Engineer: The surface this nanobody covers spans helices, strands and a loop of an antibiotic biosynthesis monooxygenase from Actinomycetota.

The target is: MVIIAGTIQMDPDKVADAMPAIVALMTATWAEDGCIDYVLSADPVRAGGIRIFEKWESDEALAAHMKAPHMAEFQQKAGDFGITAMSVERFDGATASKLI

The starting nanobody is: AVQLQASGGGFVQPGGSLRLSCAASGFTFFLYGMGWFRQAPGKEREFVSAITNDGSSTYYADSVKGRFTISRDNSKNTVYLQMNSLRAEDTATYYCARGSLFPLGFFPDPELYNVWGQGTQVTVSS

This is the structural model for those sequences.
């Protein structure tokens, strides 16, 4: 299982305008084979901050996601979001244990 | 318009050195990883080197490791390839390419690069 976690910082004034593209990306990604979880959400504290959290069954599923048409579409639209920083990490070999 | 302009190619003898530059415009350069690819006549385009958006990590094809060095200057919107100890098999058109916003360790795959420069010719001949 592969975990992706990180942040995007964008212009706070552009978050609302970016949200339809973010929702479209998440919705299309949930239909992908091997997508366990995929979230891009506004940070409730940091204006313009977007929190990234993804769970993938395998490297192959993540690789296919990176090549998907909806990823290419989102990346073109992201040029208009006023992104000023991104920090994204991957965690390999993760094992989930339920706490709740 | 998003544009990548590669330059610095030329003719060089085996063992010589060249430094390639790729000037970027029309996008926020420091958000993107960058790569160099090359293509010899009659061959498929092959991965040469890549660098993360902040320059913290670099990657090399085995055939160039130890001889080539990728670097970037985000203040000048430019990525570089220093090529030392050049060999005849390094003869190719060299292309710079812009990676996707989320480069997650798949740097050799050309499908993860969505903007390509015109290329610059490197000819190594004895």
């Amino acid at each position: 299982m592969v975990i992706i976690a990180g942040t995007i910082q964008m212009d706070p004034d552009k978050v609302a305008d970016a949200m339809p593209a973010i929702v479209a990306l998440m919705t299309a990604t949930w239909a992908e084979d091997g997508c366990i979880d995929y979230v891009l959400s506004a940070d409730p504290v940091r204006a313009g901050g977007i929190r990234i959290f993804e769970k993938w069954e395998s490297d192959e599923a993540l690789a296919a996601h990176m090549k998907a048409p909806h990823m290419a579409e989102f990346q073109q639209k992201a040029g208009d979001f006023g992104i000023t920083a991104m920090s994204v990490e991957r965690f390999d070999g993760a094992t989930a244990s339920k706490l709740i | 318009a998003v544009q990548l302009q590669a330059s610095g190619g030329g003719f060089v003898q085996p063992g010589g050195s060249l430094r390639l530059s790729c000037a970027a415009s029309g996008f926020t350069f420091f958000l993107y990883g960058m790569g160099w690819f090359r293509q010899a006549p009659g061959k498929e385009r092959e991965f040469v080197s890549a660098i993360t958006n902040d320059g913290s990590s670099t990657y090399y094809a085995d055939s160039v490791k130890g001889r080539f060095t990728i670097s970037r200057d985000n203040s000048k919107n430019t990525v570089y390839l220093q090529m030392n100890s050049l060999r005849a098999e390094d003869t190719a058109t060299y292309y710079c390419a812009r990676g996707s916003l989320f480069p997650l360790g798949f740097f050799p795959d050309p499908e993860l690069y969505n903007v390509w420069g015109q290329g610059t010719q490197v000819t190594v001949s004895s």

Analyst: Every structure and binding outcome here is a computed prediction, not a measurement. Numbering is sequential along each chain, with no antibody scheme. The baseline is the best design so far.

Engineer: My colleague expects T28K to bind more poorly than the starting design. Do you agree?

Analyst: No, it is predicted to bind more strongly. In CDR1, Thr28 has no lasting contact, whereas the longer lysine hydrogen-bonds to the backbone of target Ile83, probably explaining the gain. This becomes the baseline.

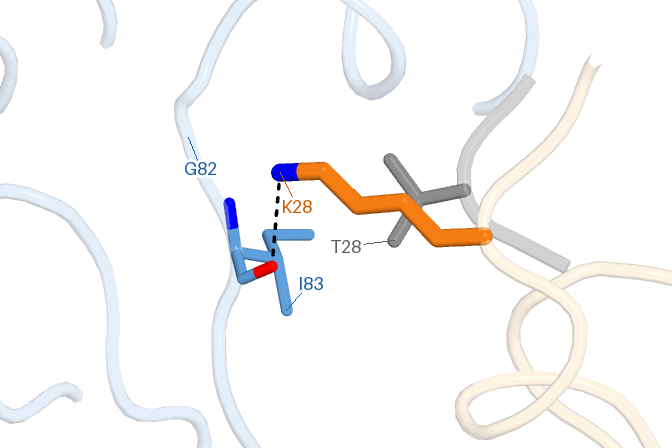
T28K is shown with the old side chain gray, the new one orange, and target Gly82 and Ile83 blue. These views use one predicted model apiece and draw its polar contacts as dashes; a bond that most other predictions lack is treated as absent in the text.

Engineer: Hypothetically, would L104T make binding worse or better?

Analyst: Neither, by prediction, so the baseline stays. This CDR3 leucine rests against target Ile4 and Met66, threonine against Leu62 and Met66. Both form a backbone hydrogen bond to target Arg90.

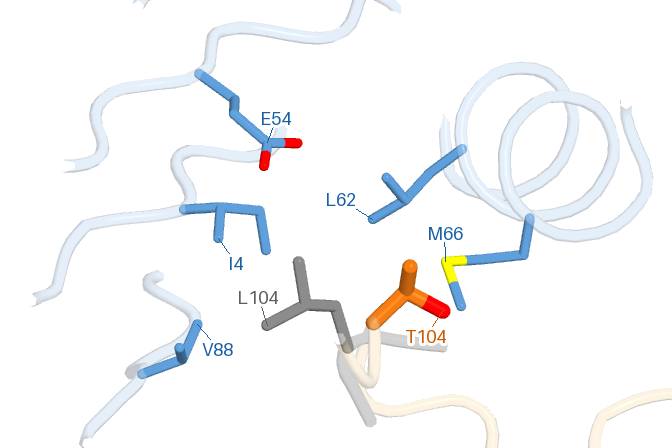
L104T is shown beside target Ile4, Leu62 and Met66.

Engineer: Is the S100R, D109Y mutant tighter or looser than the baseline?

Analyst: Far looser in the prediction, and it is dropped. In CDR3, Ser100 grazes target Met66 and Gln75, while Asp109 forms a salt bridge with target Lys67. The mutant cannot be placed reliably. Arginine's bulk or the lost negative charge could be responsible.

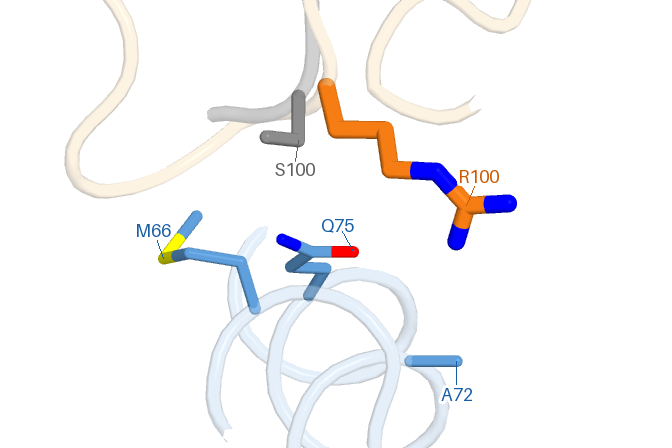
S100R is shown beside target Met66, Ala72 and Gln75.

Engineer: Do K28Y and S100N improve recognition of the target?

Analyst: No, predicted recognition worsens greatly, leaving no dependable binding arrangement. Tyrosine may forfeit the hydrogen bond to target Ile83, or asparagine may crowd Ser100's space near target Met66 and Gln75. Neither is kept.

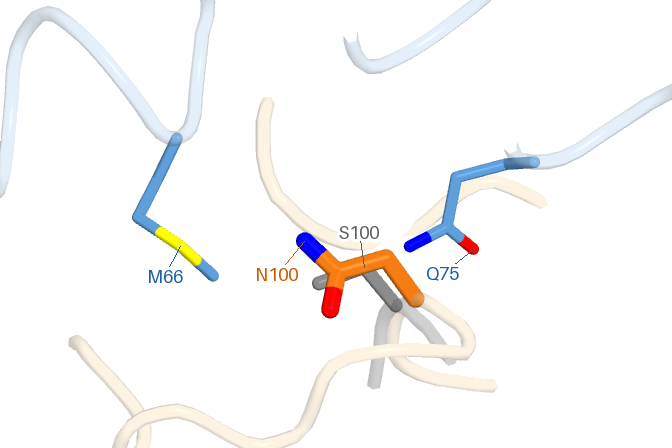
S100N is shown beside target Met66 and Gln75.

Engineer: My colleague suspects P103T with P108D weakens binding. Your opinion?

Analyst: Modelled binding strengthens, and both CDR3 substitutions are kept. Pro103 brushes target Met86, threonine brushes Met66, and neither residue at 108 holds a contact. Binder Phe102 gains target Ala78, so removing proline's constraints may let the loop settle differently.

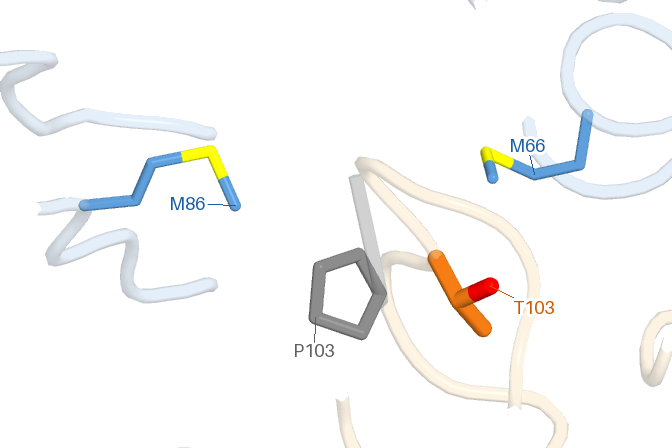
P103T is shown beside target Met66 and Met86.

Engineer: Would K28N with L101G make binding worse or better?

Analyst: Much worse, as computed, so both are discarded. Lys28 bonds to target Ile83, while CDR3's Leu101 lies against target Met86 and bonds through its backbone to Gln75. The mutant's placement is uncertain. Asparagine may be too short, and glycine removes a hydrophobic side chain and may loosen the loop.

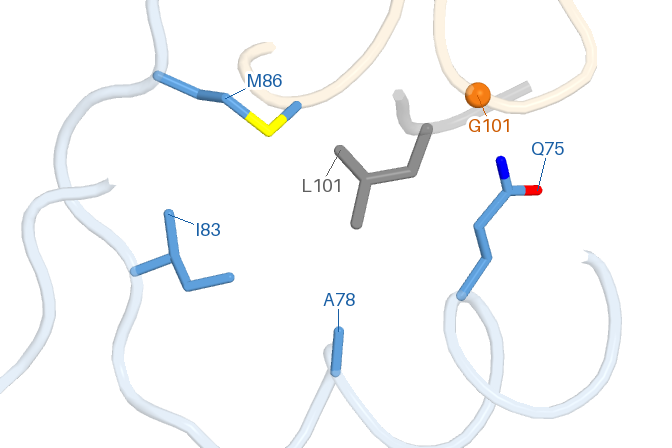
L101G is shown beside target Gln75, Ile83 and Met86.

Engineer: Is F30H with L104I tighter or looser than the baseline?

Analyst: Neither; predicted affinity is similar, and the baseline stands. In CDR1, Phe30's packing against target Thr84 gives way to a histidine hydrogen bond with that residue's backbone. Isoleucine preserves leucine's contacts with target Ile4, Met66 and Val88.

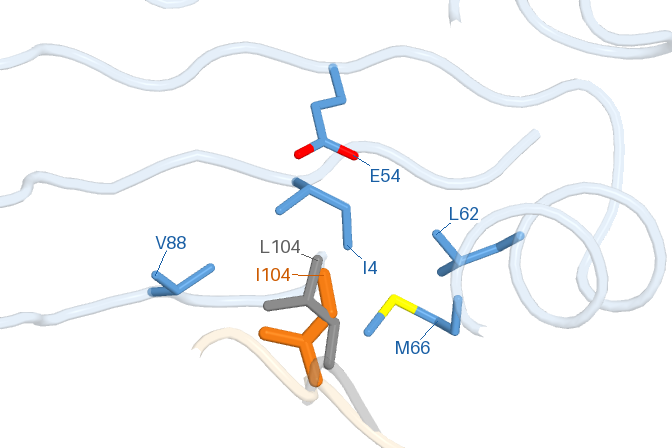
L104I is shown beside target Ile4, Met66 and Val88.

Engineer: Do T52V and L104T improve recognition?

Analyst: Yes, predicted recognition improves, and both carry forward. Position 52 in CDR2 has no persistent contact either way. Thr104 keeps target Met66 and Val88 but loses Ile4, while binder Phe102 gains target Gln75. L104T alone is neutral on an earlier baseline, which hints at valine or the combination, without isolating either.

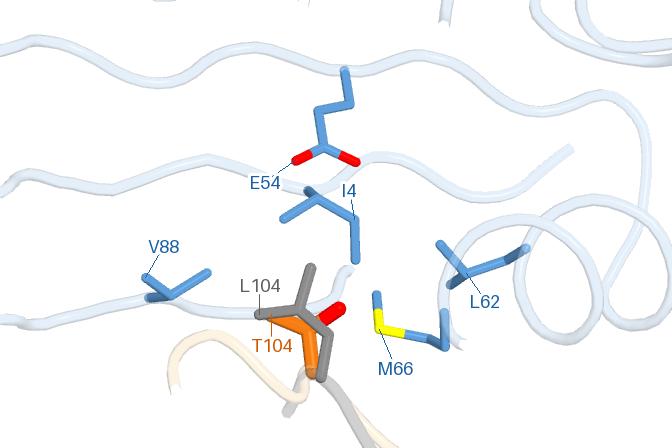
L104T is shown beside target Ile4, Met66 and Val88.

Engineer: My colleague expects L31M with L101N to bind more poorly. Is that so?

Analyst: Yes, far more poorly by prediction, and both are rejected. CDR1's Leu31 touches target Ile83, Ala85 and Met86, and binder Leu101 also meets Met86. No trustworthy complex emerges for the mutant. Polar asparagine may suit this greasy patch badly, though methionine could contribute.

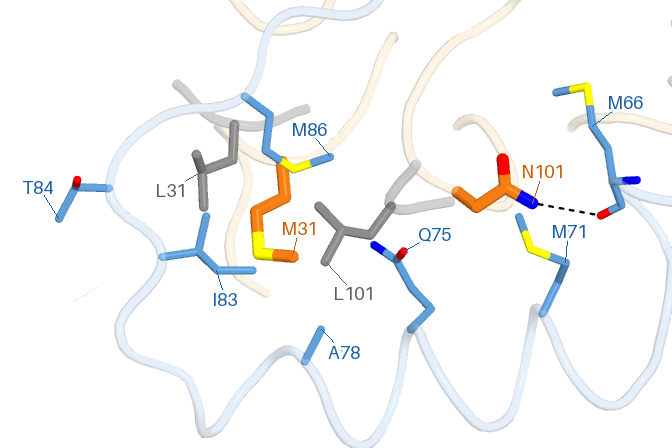
L31M and L101N are shown beside target Gln75, Ile83 and Met86.

Engineer: Suppose the substitutions are F102W and F106I: worse or better?

Analyst: Predicted binding is worse, so both CDR3 phenylalanines stay. Phe102 nestles among target Ile8, Phe74, Gln75, Ala78, Ile83 and Met86; the larger tryptophan meets Ile8, Leu40, Met71 and Phe74. Phe106 covers target Asp59, Leu62, Ala63 and Met66; isoleucine reaches only Ala63. Binder Leu112 also loses target Lys67. Either change of shape could spoil the fit.

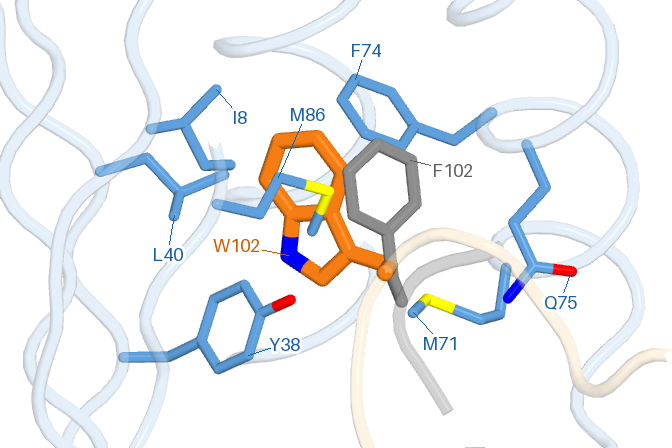
F102W is shown beside target Ile8, Leu40, Met71 and Phe74.

Engineer: Relative to the baseline, is F30H with G99A tighter or looser?

Analyst: Tighter, as modelled, and both are adopted. His30 again trades packing on target Thr84 for a bond to its backbone. CDR3's position 99 has no stable contact before or after, and binder Thr104 loses target Val88. The contacts leave the gain unexplained, though alanine might stiffen the loop.

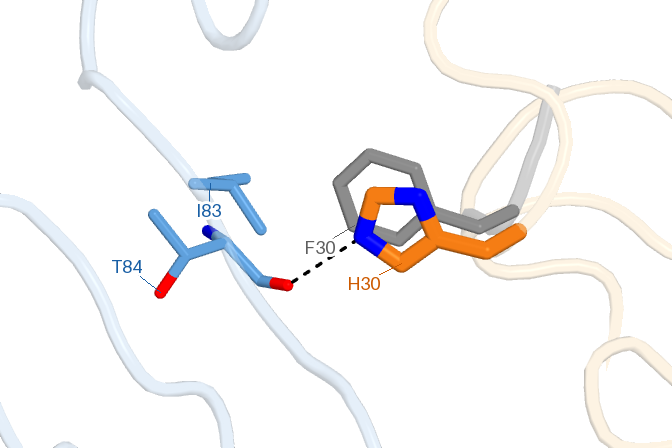
F30H is shown beside target Ile83 and Thr84.

Engineer: Do K28R and F106L confer better recognition?

Analyst: No, computed recognition worsens, and neither stays. Arginine retains lysine's bond to target Ile83. Leu106 keeps target Ala63 but gives up Asp59, Leu62 and Met66, making the missing ring the likelier cause.

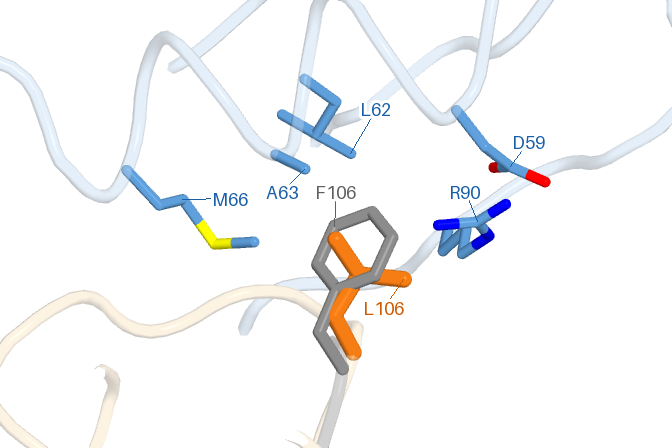
F106L is shown beside target Asp59, Leu62, Ala63 and Met66.

Engineer: My colleague thinks T103V with P110E should bind more poorly. Does it?

Analyst: No, predicted binding is comparable, so the baseline holds. Valine skims target Met66 just as threonine does, suggesting the hydroxyl matters little. Neither proline nor glutamate at CDR3's position 110 engages the target consistently.

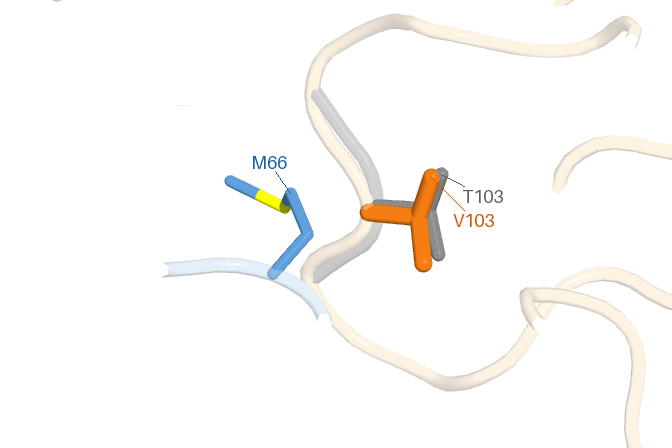
T103V is shown beside target Met66.

Engineer: Hypothetically, would L101E with T103R be worse or better?

Analyst: Far worse for predicted binding, and both are dropped. Leu101 sits against target Met86 and Thr103 lightly touches target Met66, but the mutant has no reliable placement. Charges beside these methionines may be costly to shield from water.

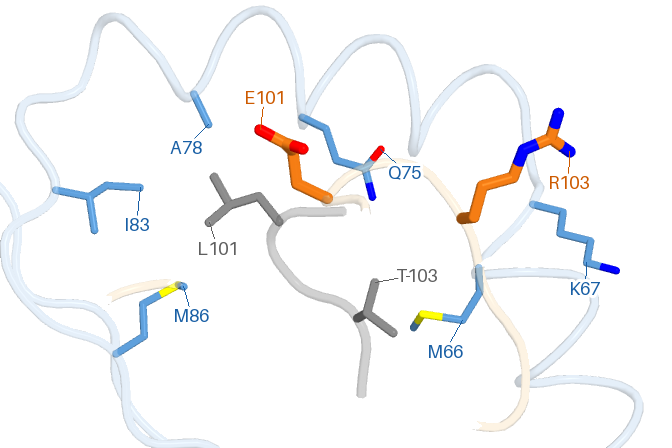
L101E and T103R are overlaid on the earlier design's pose beside target Met66, Gln75 and Met86.

Engineer: Is L31G with L112Q tighter or looser?

Analyst: Much looser, by prediction, so both leucines remain. Leu31 contacts target Ile83 and Ala85, and CDR3's Leu112 contacts target Met66 and Lys67. The mutant finds no convincing fit, plausibly because glycine and polar glutamine sacrifice hydrophobic packing.

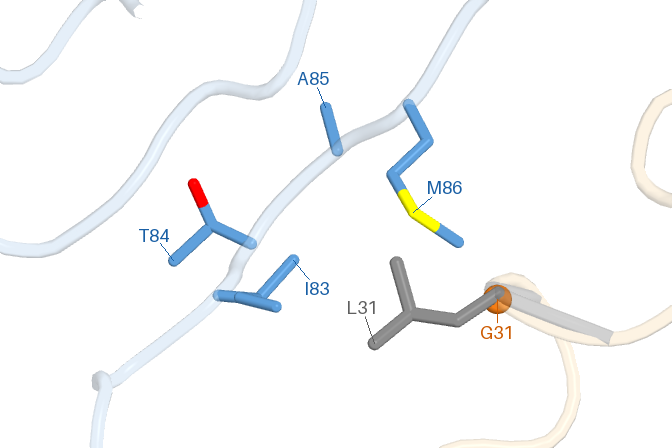
L31G is overlaid on the earlier design's pose beside target Ile83 and Ala85.

Engineer: Do N53W and D109W improve recognition?

Analyst: No, modelled recognition worsens sharply, and neither is kept. CDR2's Asn53 hydrogen-bonds to the backbone of target Met86, whereas tryptophan merely leans on that residue. Trp109 replaces the salt bridge to target Lys67 with packing against Ala63 and Lys67. Binder His30 also loses its bond to target Thr84, and Phe102 loses target Gln75. Bulk apparently cannot replace these polar pairings.

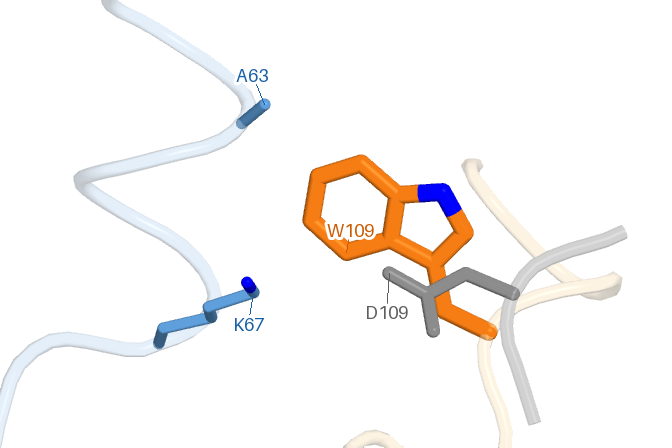
D109W is shown beside target Ala63 and Lys67.

Engineer: Which design is best overall?

Analyst: The one carrying T28K, F30H, T52V, G99A, P103T, L104T and P108D, which is predicted to bind far better than the start.

Its sequence is: AVQLQASGGGFVQPGGSLRLSCAASGFKFHLYGMGWFRQAPGKEREFVSAIVNDGSSTYYADSVKGRFTISRDNSKNTVYLQMNSLRAEDTATYYCARASLFTTGFFDDPELYNVWGQGTQVTVSS

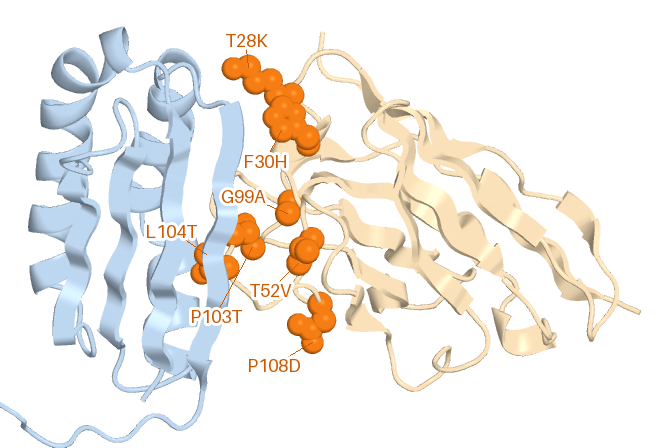
The final complex shows the target pale blue, the binder pale orange, and side chains differing from the start as orange spheres.

Engineer: What does this target want from a binder?

Analyst: The predictions favor hydrophobic packing supported by polar pairings. Binder Phe102 fits between the target's helix and strands, and Phe106 covers the helix around target Ala63. Leucines at 31, 101 and 112 add packing. Binder Lys28, His30 and Asn53 hydrogen-bond to the backbone of target Ile83, Thr84 and Met86, respectively, while acidic Asp109 and Glu111 pair with target Lys67.

Binder positions 103 and 104 tolerate modest changes. The predictions disfavor enlarging Ser100, replacing Phe102 or Phe106, putting glycine or polar residues in place of those leucines, and putting aromatics at 53 or 109. Each warning comes from paired substitutions, so individual blame remains an inference.